# A minibinder on the helical face of a CopG family regulator

The surface this binder covers is a largely helical stretch of a CopG family transcriptional regulator from the Terrabacteria group, where a strip of hydrophobic side chains runs between charged ones. The binder is a 68-residue helical miniprotein. All structures and binding effects described here are computed, and only experiment could confirm them.

Target sequence: MSDVKHKLPETERKTKTIVFRIREDEYDRLKTLSDELRGYKSPNEIARLITLEWLDHKQTFKPKQVFDNETFEVMKDLRILASELRNDIQGIARNFNQYIKLLNTRKLRNELSVDDLKNIDEFRQQFKKTRKNIGDFNRKVGSLSQQSK

Starting binder: SSEFVRKANRMVRDAIKNGEDLDEIFDGMKEQYNEIEDEDDKEDFIVFIAIFVFIATIFELEKEEEDQ

Here is the predicted structure of the unmutated complex.
Amino acid sequence: MSDVKHKLPETERKTKTIVFRIREDEYDRLKTLSDELRGYKSPNEIARLITLEWLDHKQTFKPKQVFDNETFEVMKDLRILASELRNDIQGIARNFNQYIKLLNTRKLRNELSVDDLKNIDEFRQQFKKTRKNIGDFNRKVGSLSQQSK
Amino acid sequence: SSEFVRKANRMVRDAIKNGEDLDEIFDGMKEQYNEIEDEDDKEDFIVFIAIFVFIATIFELEKEEEDQ
């Protein structure tokens, strides 16, 4: 039984591919290392080996912190809140058929007026403002968490 | 009505295809509302504007998800 295990089992075959894009300067750094190894490893092989070495050492990504830990945790909590608000807006948008039915019922009663148009306008303005603020907040938190400086 | 939904959906899709600003279109419809004389036509237009806004919102949320 042990001798059969010396063949490459299915789990040791390279059957998966990861595809990502990098900048030219990043690729040039990998190629420089490949040339220093006299071409023993291609840039792709070097990227694979570095990734696997990192994984074997069980390293974790640690975001760069620009703020102290207390301030960073507050900003992270606000990002979560902003995402929940975005989901609430999406839920309202998905229920627009129910809102249109309400408007049609009010129309049958001759109750539609400029006030209803004002409410629609306020929804549009609130949607735009909330979406922009959530996007700006998420980008700021993401950017700050990646800063080394 | 289903005609309003079809018209609003085509307006939103055409505006996105042509790179037009949905907010400028909405603002224009608010001004058109004030020019309508018949009260029943005004109320129909409010319903149409609501449908347009919600369809535009759905497309904008879907586009934002694709960009993330």
């Amino acid at each position: 039984m042990s001798d059969v295990k010396h063949k490459l089992p299915e789990t040791e075959r390279k059957t998966k591919t990861i595809v990502f894009r990098i900048r030219e300067d990043e690729y040039d750094r990998l190629k420089t290392l490949s040339d220093e190894l006299r071409g023993y490893k291609s840039p792709n092989e070097i990227a694979r080996l570095i990734t696997l070495e990192w994984l074997d050492h069980k390293q974790t990504f640690k975001p760069k912190q620009v703020f102290d830990n207390e301030t960073f945790e507050v900003m992270k909590d606000l990002r979560i809140l902003a995402s929940e608000l975005r989901n609430d807006i999406q839920g309202i948008a998905r229920n627009f058929n129910q809102y249109i039915k309400l408007l049609n019922t009010r129309k049958l009663r001759n109750e539609l007026s400029v006030d209803d148009l004002k409410n629609i306008d306020e929804f549009r303005q609130q949607f735009k403002k909330t979406r922009k603020n959530i996007g700006d907040f998420n980008r700021k938190v993401g950017s700050l968490s990646q800063q080394s400086k | 009505s289903s005609e309003f939904v079809r018209k609003a959906n085509r307006m939103v899709r055409d505006a996105i295809k042509n790179g037009e600003d949905l907010d400028e279109i909405f603002d224009g419809m608010k001004e058109q509302y004030n020019e309508i004389e018949d009260e029943d036509d005004k109320e129909d237009f409010i319903v149409f504007i609501a449908i347009f806004v919600f369809i535009a919102t759905i497309f904008e949320l879907e586009k934002e998800e694709e960009d993330q």

At the start, the binder's third helix lies along the target's F96, I100, I120, F123 and F127, with acidic side chains pairing with the target's K107, R124 and R131. Its second helix covers the target's V114, L117, D121 and K128. Every edit changes a binder residue, and each round builds on the running best.

## Round 1: F26Y+T57G+I58F

The F26Y+T57G+I58F variant's predicted affinity is higher than the starting binder's. On the second helix, Y26 keeps the old ring's packing on the target's I120, D121 and R124, and adds hydrogen bonds to D121's side chain and backbone. On the third, I58 had no steady contact, whereas F58 reaches the target's I92, A93, F96 and F127.

G57 gives up threonine's packing on the target's F127, perhaps making room for neighbours, since the binder's F54 now meets that ring too. The edits cannot be credited separately, and all three carry forward.

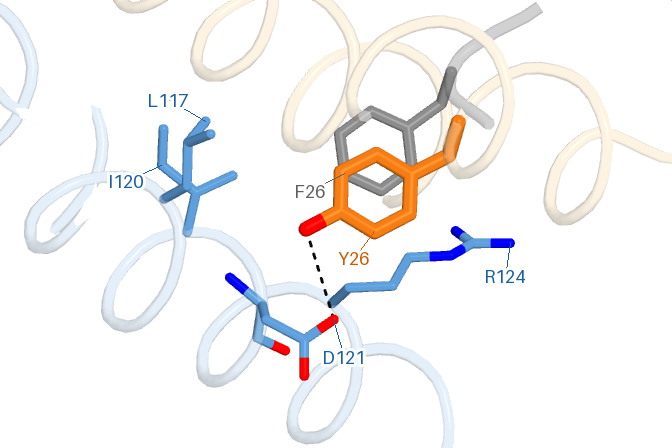
F26Y beside the target's L117, I120, D121 and R124, with the old side chain gray, the new one orange and target residues blue. Each close-up shows one of several predicted models, with close polar atoms joined by dashes; a bond that most other predictions lack is treated as absent in the text.

## Round 2: K30N+E60P+E62K

The complex with K30N+E60P+E62K is predicted to be far weaker than with the running best, and has no reliable binding geometry. The binder's K30 formed a salt bridge with the target's D121, and E60 with R124 and R131; E62 had no steady partner. Neither asparagine nor proline supplies the lost charge, and proline probably disrupts the third helix as well. The edits are dropped.

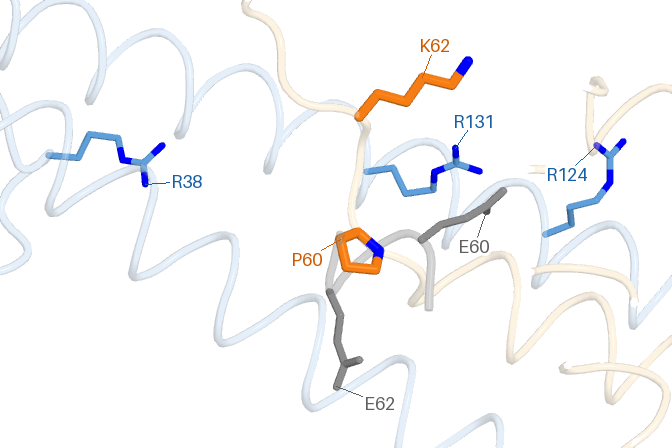
E60P and E62K with the target's R38, R124 and R131.

## Round 3: Y26K+I49W+D67T

Putting Y26K+I49W+D67T into the binder makes predicted affinity fall sharply, leaving no dependable placement. Lysine could in principle pair with the target's D121, but it lacks Y26's flat packing surface and brings positive charge near R124. Tryptophan may be too large where I49 rested on the target's L117 and I120. D67's link to the target's N138 used the binder's backbone, so the effect of threonine is unclear.

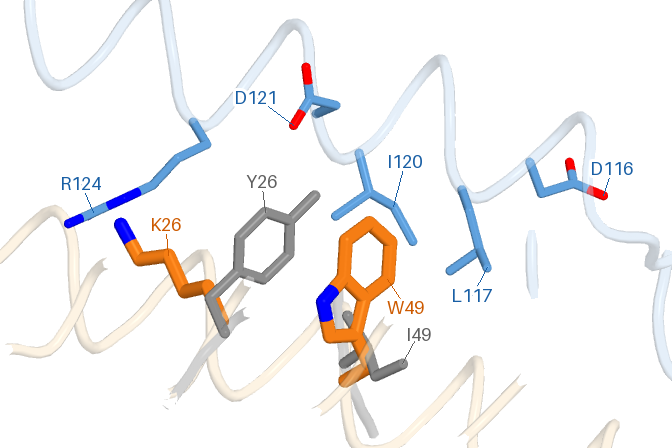
Y26K and I49W, overlaid on the earlier pose, near the target's L117, I120, D121 and R124.

## Round 4: V53Y+F54Y+E60D+D67Q

The computed verdict on V53Y+F54Y+E60D+D67Q is strongly detrimental, with the binder's position unresolved. V53 fitted against the target's I120, F123 and R124, where a ring may not find room. F54Y adds a hydroxyl to a mostly hydrophobic contact with the target's I92, N95, F96, F123 and F127. Aspartate keeps E60's charge but shortens its reach toward the arginines, while D67Q neutralizes a residue near the binder's end.

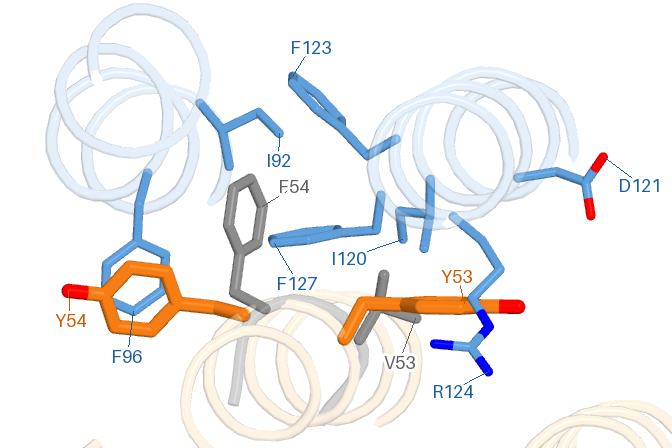
F54Y and V53Y, overlaid on the earlier pose, among the target's I92, F96, I120, F123 and F127.

## Round 5: K30V+V47T+F54R+E65D

What K30V+V47T+F54R+E65D does to predicted binding is greatly reduce it, and no credible complex emerges. The likeliest cause is R54, which would put a charge among the target's F96, F123 and F127, with a heavy cost for shedding water. The other edits remove K30's salt bridge, make the lightly contacting V47 polar, and shorten E65 where it lay on the target's I134.

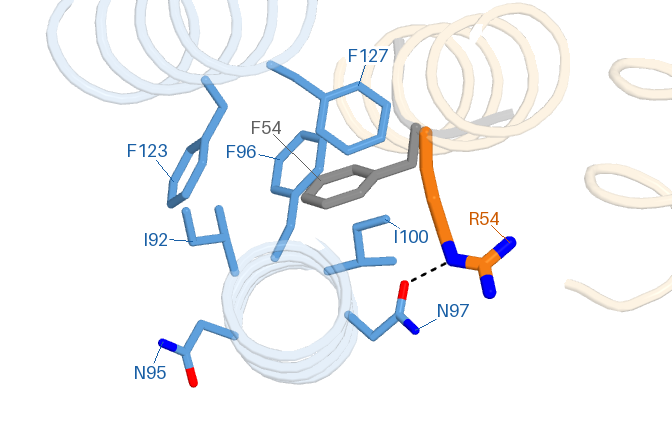
F54R with the target's I92, N95, F96, F123 and F127.

## Round 6: Y26E+E43Y+D44Q+L61F

Should Y26E+E43Y+D44Q+L61F be adopted, the target is expected to be held more weakly. E26 trades hydrogen bonds with the target's D121 for a close approach of like charges, and Q44 loses the salt bridge to K107. Y43 leaves the target's loop residues N110 and L112 for L103, N104 and K107, while F61 touches the same residues as leucine did.

The binder shifts, and its D23 loses the salt bridge to the target's K128. Poorer charge matching plausibly explains the decline, and the round 1 design remains the running best.

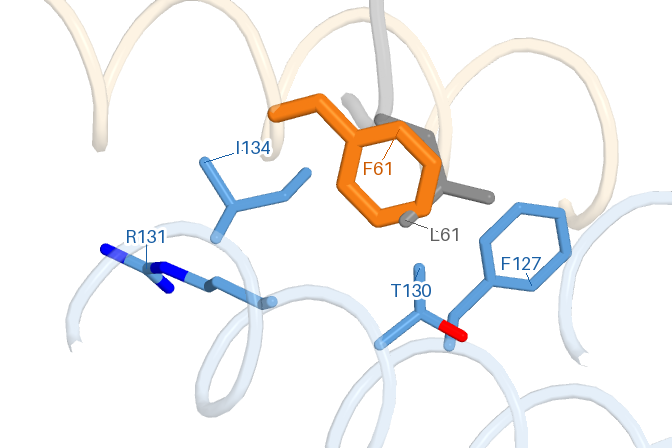
L61F against the target's F127, T130, R131 and I134.

## Round 7: I51F+V53K+E60H+D67N

The I51F+V53K+E60H+D67N variant's predicted affinity is far lower than that of the running best, and its placement is uncertain. K53 would bring positive charge into a greasy site beside the target's R124, just as H60 removes an acid that paired with that arginine. I51 only grazed the target's F96 and I100, and D67 bonded through its backbone, so those two edits are harder to interpret.

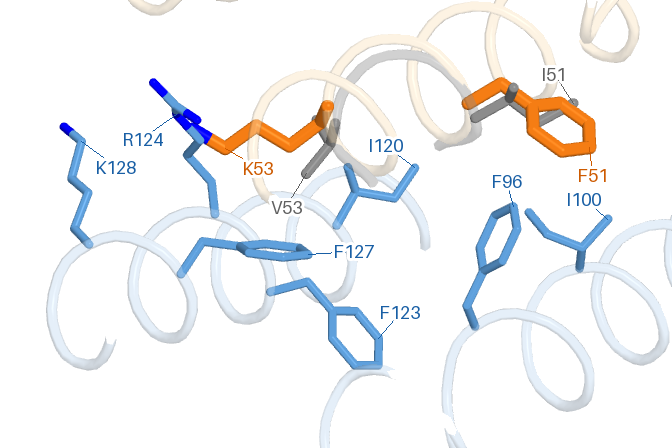
V53K and I51F, overlaid on the earlier pose, near the target's F96, I100, I120, F123 and R124.

## Round 8: Y26F+V47A+F58V+E64D

The complex with Y26F+V47A+F58V+E64D is modelled as much weaker, without a trustworthy arrangement. All four edits trim side chains. F26 lacks the hydroxyl for bonding to the target's D121, V58 probably cannot reach I92, A93 and F96, and D64 offers less length to lay along R131 and I134. V47 had only glancing contacts. The starting binder docked with F26, so the missing hydroxyl alone is an unlikely explanation.

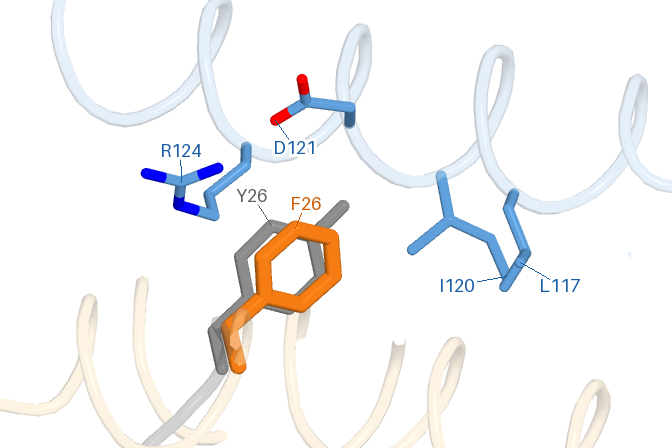
Y26F beside the target's L117, I120, D121 and R124.

## Round 9: Y26N+G57D+L61E+E64Q

With Y26N+G57D+L61E+E64Q in the binder, computed affinity drops steeply and no convincing fit remains. D57 and E61 would put two acids beside the target's F127, replacing a glycine that hardly touched it and a leucine that covered F127, T130, R131 and I134. Nearby arginines may not repay the loss of that nonpolar surface. N26 also gives up the ring, and Q64 removes a charge near the target's R131.

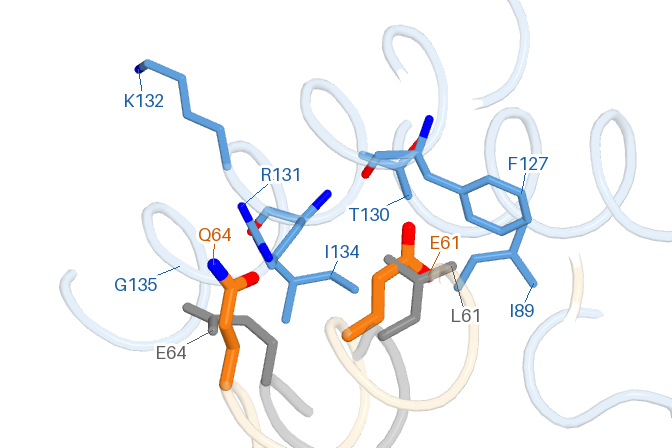
L61E and E64Q, overlaid on the earlier pose, by the target's F127, T130, R131 and I134.

## Round 10: D23W+Y26K+V53F+E64N

D23W+Y26K+V53F+E64N is predicted to be highly detrimental, and the binder finds no settled position. Tryptophan cannot replace D23's salt bridges with the target's R124 and K128, and K26 adds positive charge in the same area. F53 suits its hydrophobic surroundings chemically but may crowd the target's I120 and F123. N64 is shorter than the glutamate that lay along the target's R131, I134 and G135.

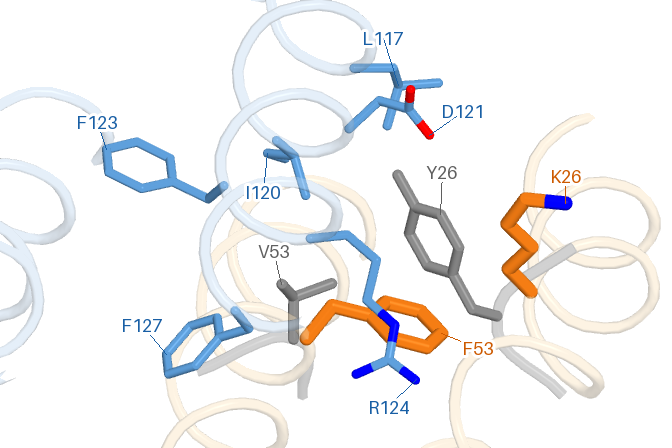
Y26K and V53F, overlaid on the earlier pose, near the target's I120, D121, F123 and R124.

## Round 11: V5E+F54M+D67N

Relative to the running best, V5E+F54M+D67N improves predicted binding. M54 keeps only the target's F96 from phenylalanine's broader set of partners. Meanwhile the binder's V53 exchanges the target's F123 for F96 and F127, and D44 packs against K107. A flexible, nonpolar methionine may let the helix settle more comfortably, which the tyrosine and arginine tried here would not offer.

Position 5, on the first helix, has no steady target contact before or after, and N67 loses the backbone bond to the target's N138. The contacts therefore explain the gain only partly. All three edits carry forward.

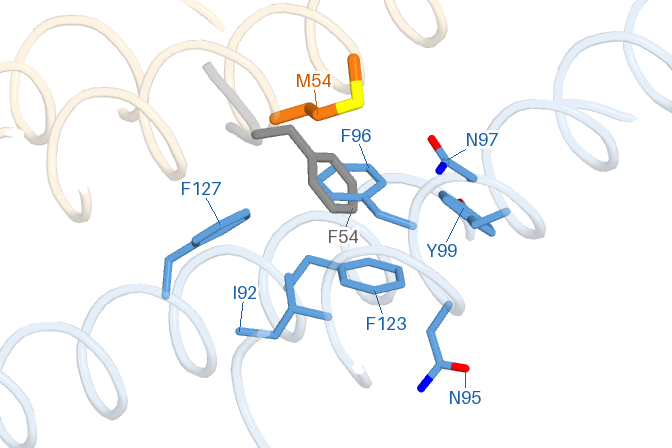
F54M among the target's I92, N95, F96, F123 and F127.

## Round 12: Y26L+A50L+E60R+N67Y

If Y26L+A50L+E60R+N67Y is adopted, the modelled hold on the target is far weaker, with no clear docking position. R60 would face the target's R124 and R131 with their own charge, turning attraction into repulsion. L50 adds bulk where alanine already touched the target's I120, and L26 cannot hydrogen bond to D121 through its side chain. N67 had no steady contact to lose.

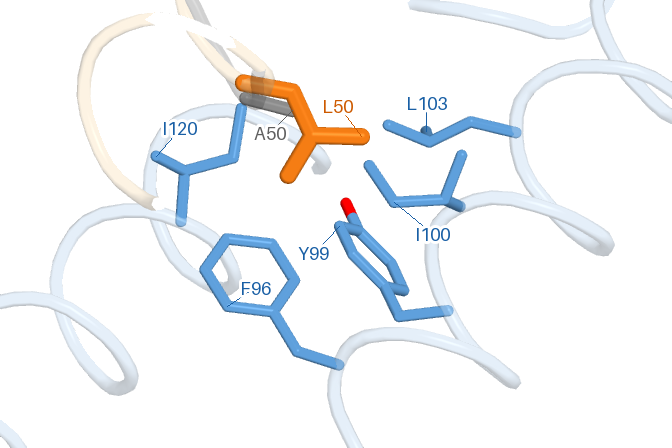
A50L, overlaid on the earlier pose, with the target's F96, Y99, I100, L103 and I120.

## Round 13: V53L+G57F+E60D+L61R

The V53L+G57F+E60D+L61R variant's expected affinity is much lower, and its binding geometry is undetermined. L53 and F57 both add volume near the target's R124 and F127, where the helices probably sit too close to accept it. R61 replaces a hydrophobic contact with a positive charge next to the target's R131, and D60 again shortens the acid serving that region.

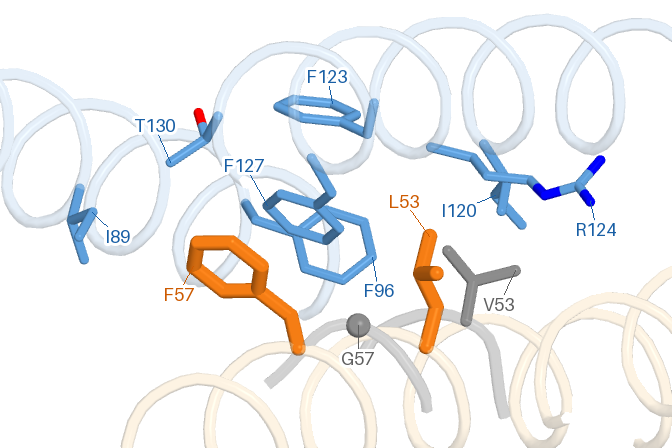
V53L and G57F near the target's F96, I120, F123, R124 and F127.

## Round 14: A50W+V53F+F58M+E60Q

The complex with A50W+V53F+F58M+E60Q is predicted to be far looser, and no reliable structure results. Two large rings on successive helical turns replace small residues touching the target's I120, and could prop the proteins apart. M58 removes the ring that met the target's I92, A93 and F127, while Q60 keeps glutamate's length without the charge for salt bridges. The round 11 design stays.

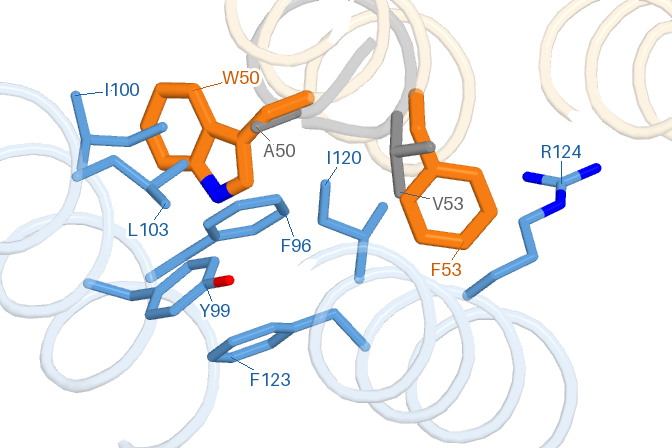
A50W and V53F, overlaid on the earlier pose, among the target's F96, I100, I120 and F123.

## Round 15: F4L+K30I+E43D+I51Y

Introducing F4L+K30I+E43D+I51Y raises predicted affinity. Where I51 only brushed the target's I100, Y51 packs on it and hydrogen bonds to N104, suiting a boundary between nonpolar and polar surface. I30 trades the salt bridge with the target's D121 for packing on L117. D43 keeps the target's K107 and L112 but lets go of N110, and L4 just grazes K107.

The binder's A50 and M54 now also reach the target's I100, although Y26 loses I120 and its bond to D121's backbone. Better coverage of I100 and L117 may outweigh those losses. The earlier setbacks involving K30V and I51F included other edits, so they cannot show that isoleucine's length or tyrosine's hydroxyl is decisive. All four edits carry forward.

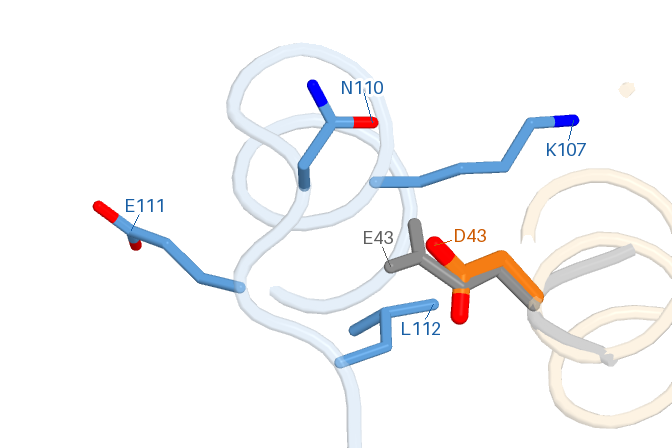
E43D beside the target's K107, N110, E111 and L112.

## Round 16: K7E+I25L+E65A

The computed effect of K7E+I25L+E65A is essentially neutral. Binder positions 7 and 25 have no steady target contact in either form. A65 only skims the target's I134 and N138, where glutamate packed on I134, and the binder's E60 loses its packing on R131. These contacts appear to matter little, and the running best is unchanged.

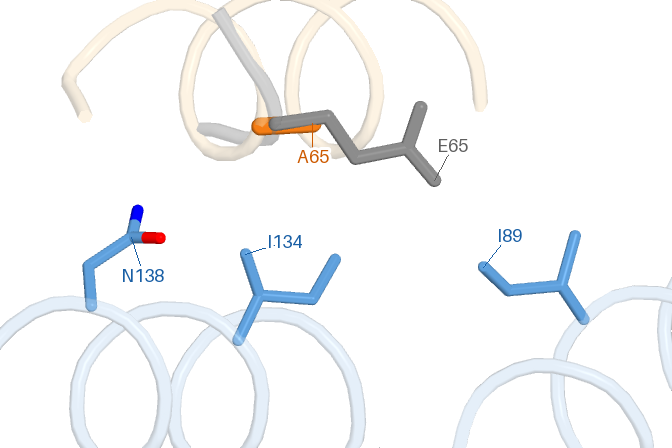
E65A near the target's I89, I134 and N138.

## What the target wants from a binder

The best design overall comes from round 15 and is predicted to bind far better than the start, with a confidently modelled interface. It carries F4L+V5E+F26Y+K30I+E43D+I51Y+F54M+T57G+I58F+D67N.

Final binder: SSELERKANRMVRDAIKNGEDLDEIYDGMIEQYNEIEDEDDKDDFIVFIAYFVMIAGFFELEKEEENQ

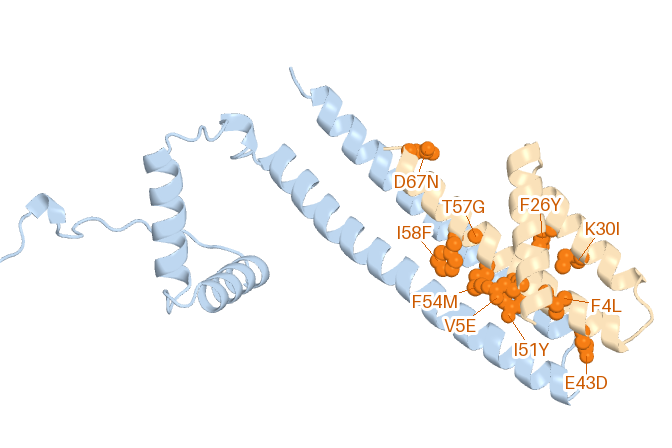
The whole final complex, with the target pale blue, the binder pale orange and side chains that differ from the start as orange spheres.

Because edits came in groups, preferences at single positions remain inferences. The predictions favor a third helix with small residues at the centre and larger nonpolar ones around them. The binder's A50, V53 and G57 allow a close approach, while M54, F58 and L61 cover the target's strip from F96 and I100 across to F127 and I134. Binder residues I30, Y33, I46 and I49 gather around the target's L117.

At the margins, the predictions favor tyrosines that both pack and hydrogen bond: the binder's Y26 with the target's R124 and D121, and Y51 with I100 and N104. Acids suit the basic rim, pairing the binder's D23 with the target's R124 and K128, D44 with K107, and E60 and E64 with R131.

The changes to avoid, on these predictions, are added bulk at binder positions 50, 53 and 57, charge at 53, 54, 57 or 61, and an acid at 26 facing the target's D121. Every variant that gives up the binder's Y26, F58, E60 or E64 also fares worse, so these are best retained.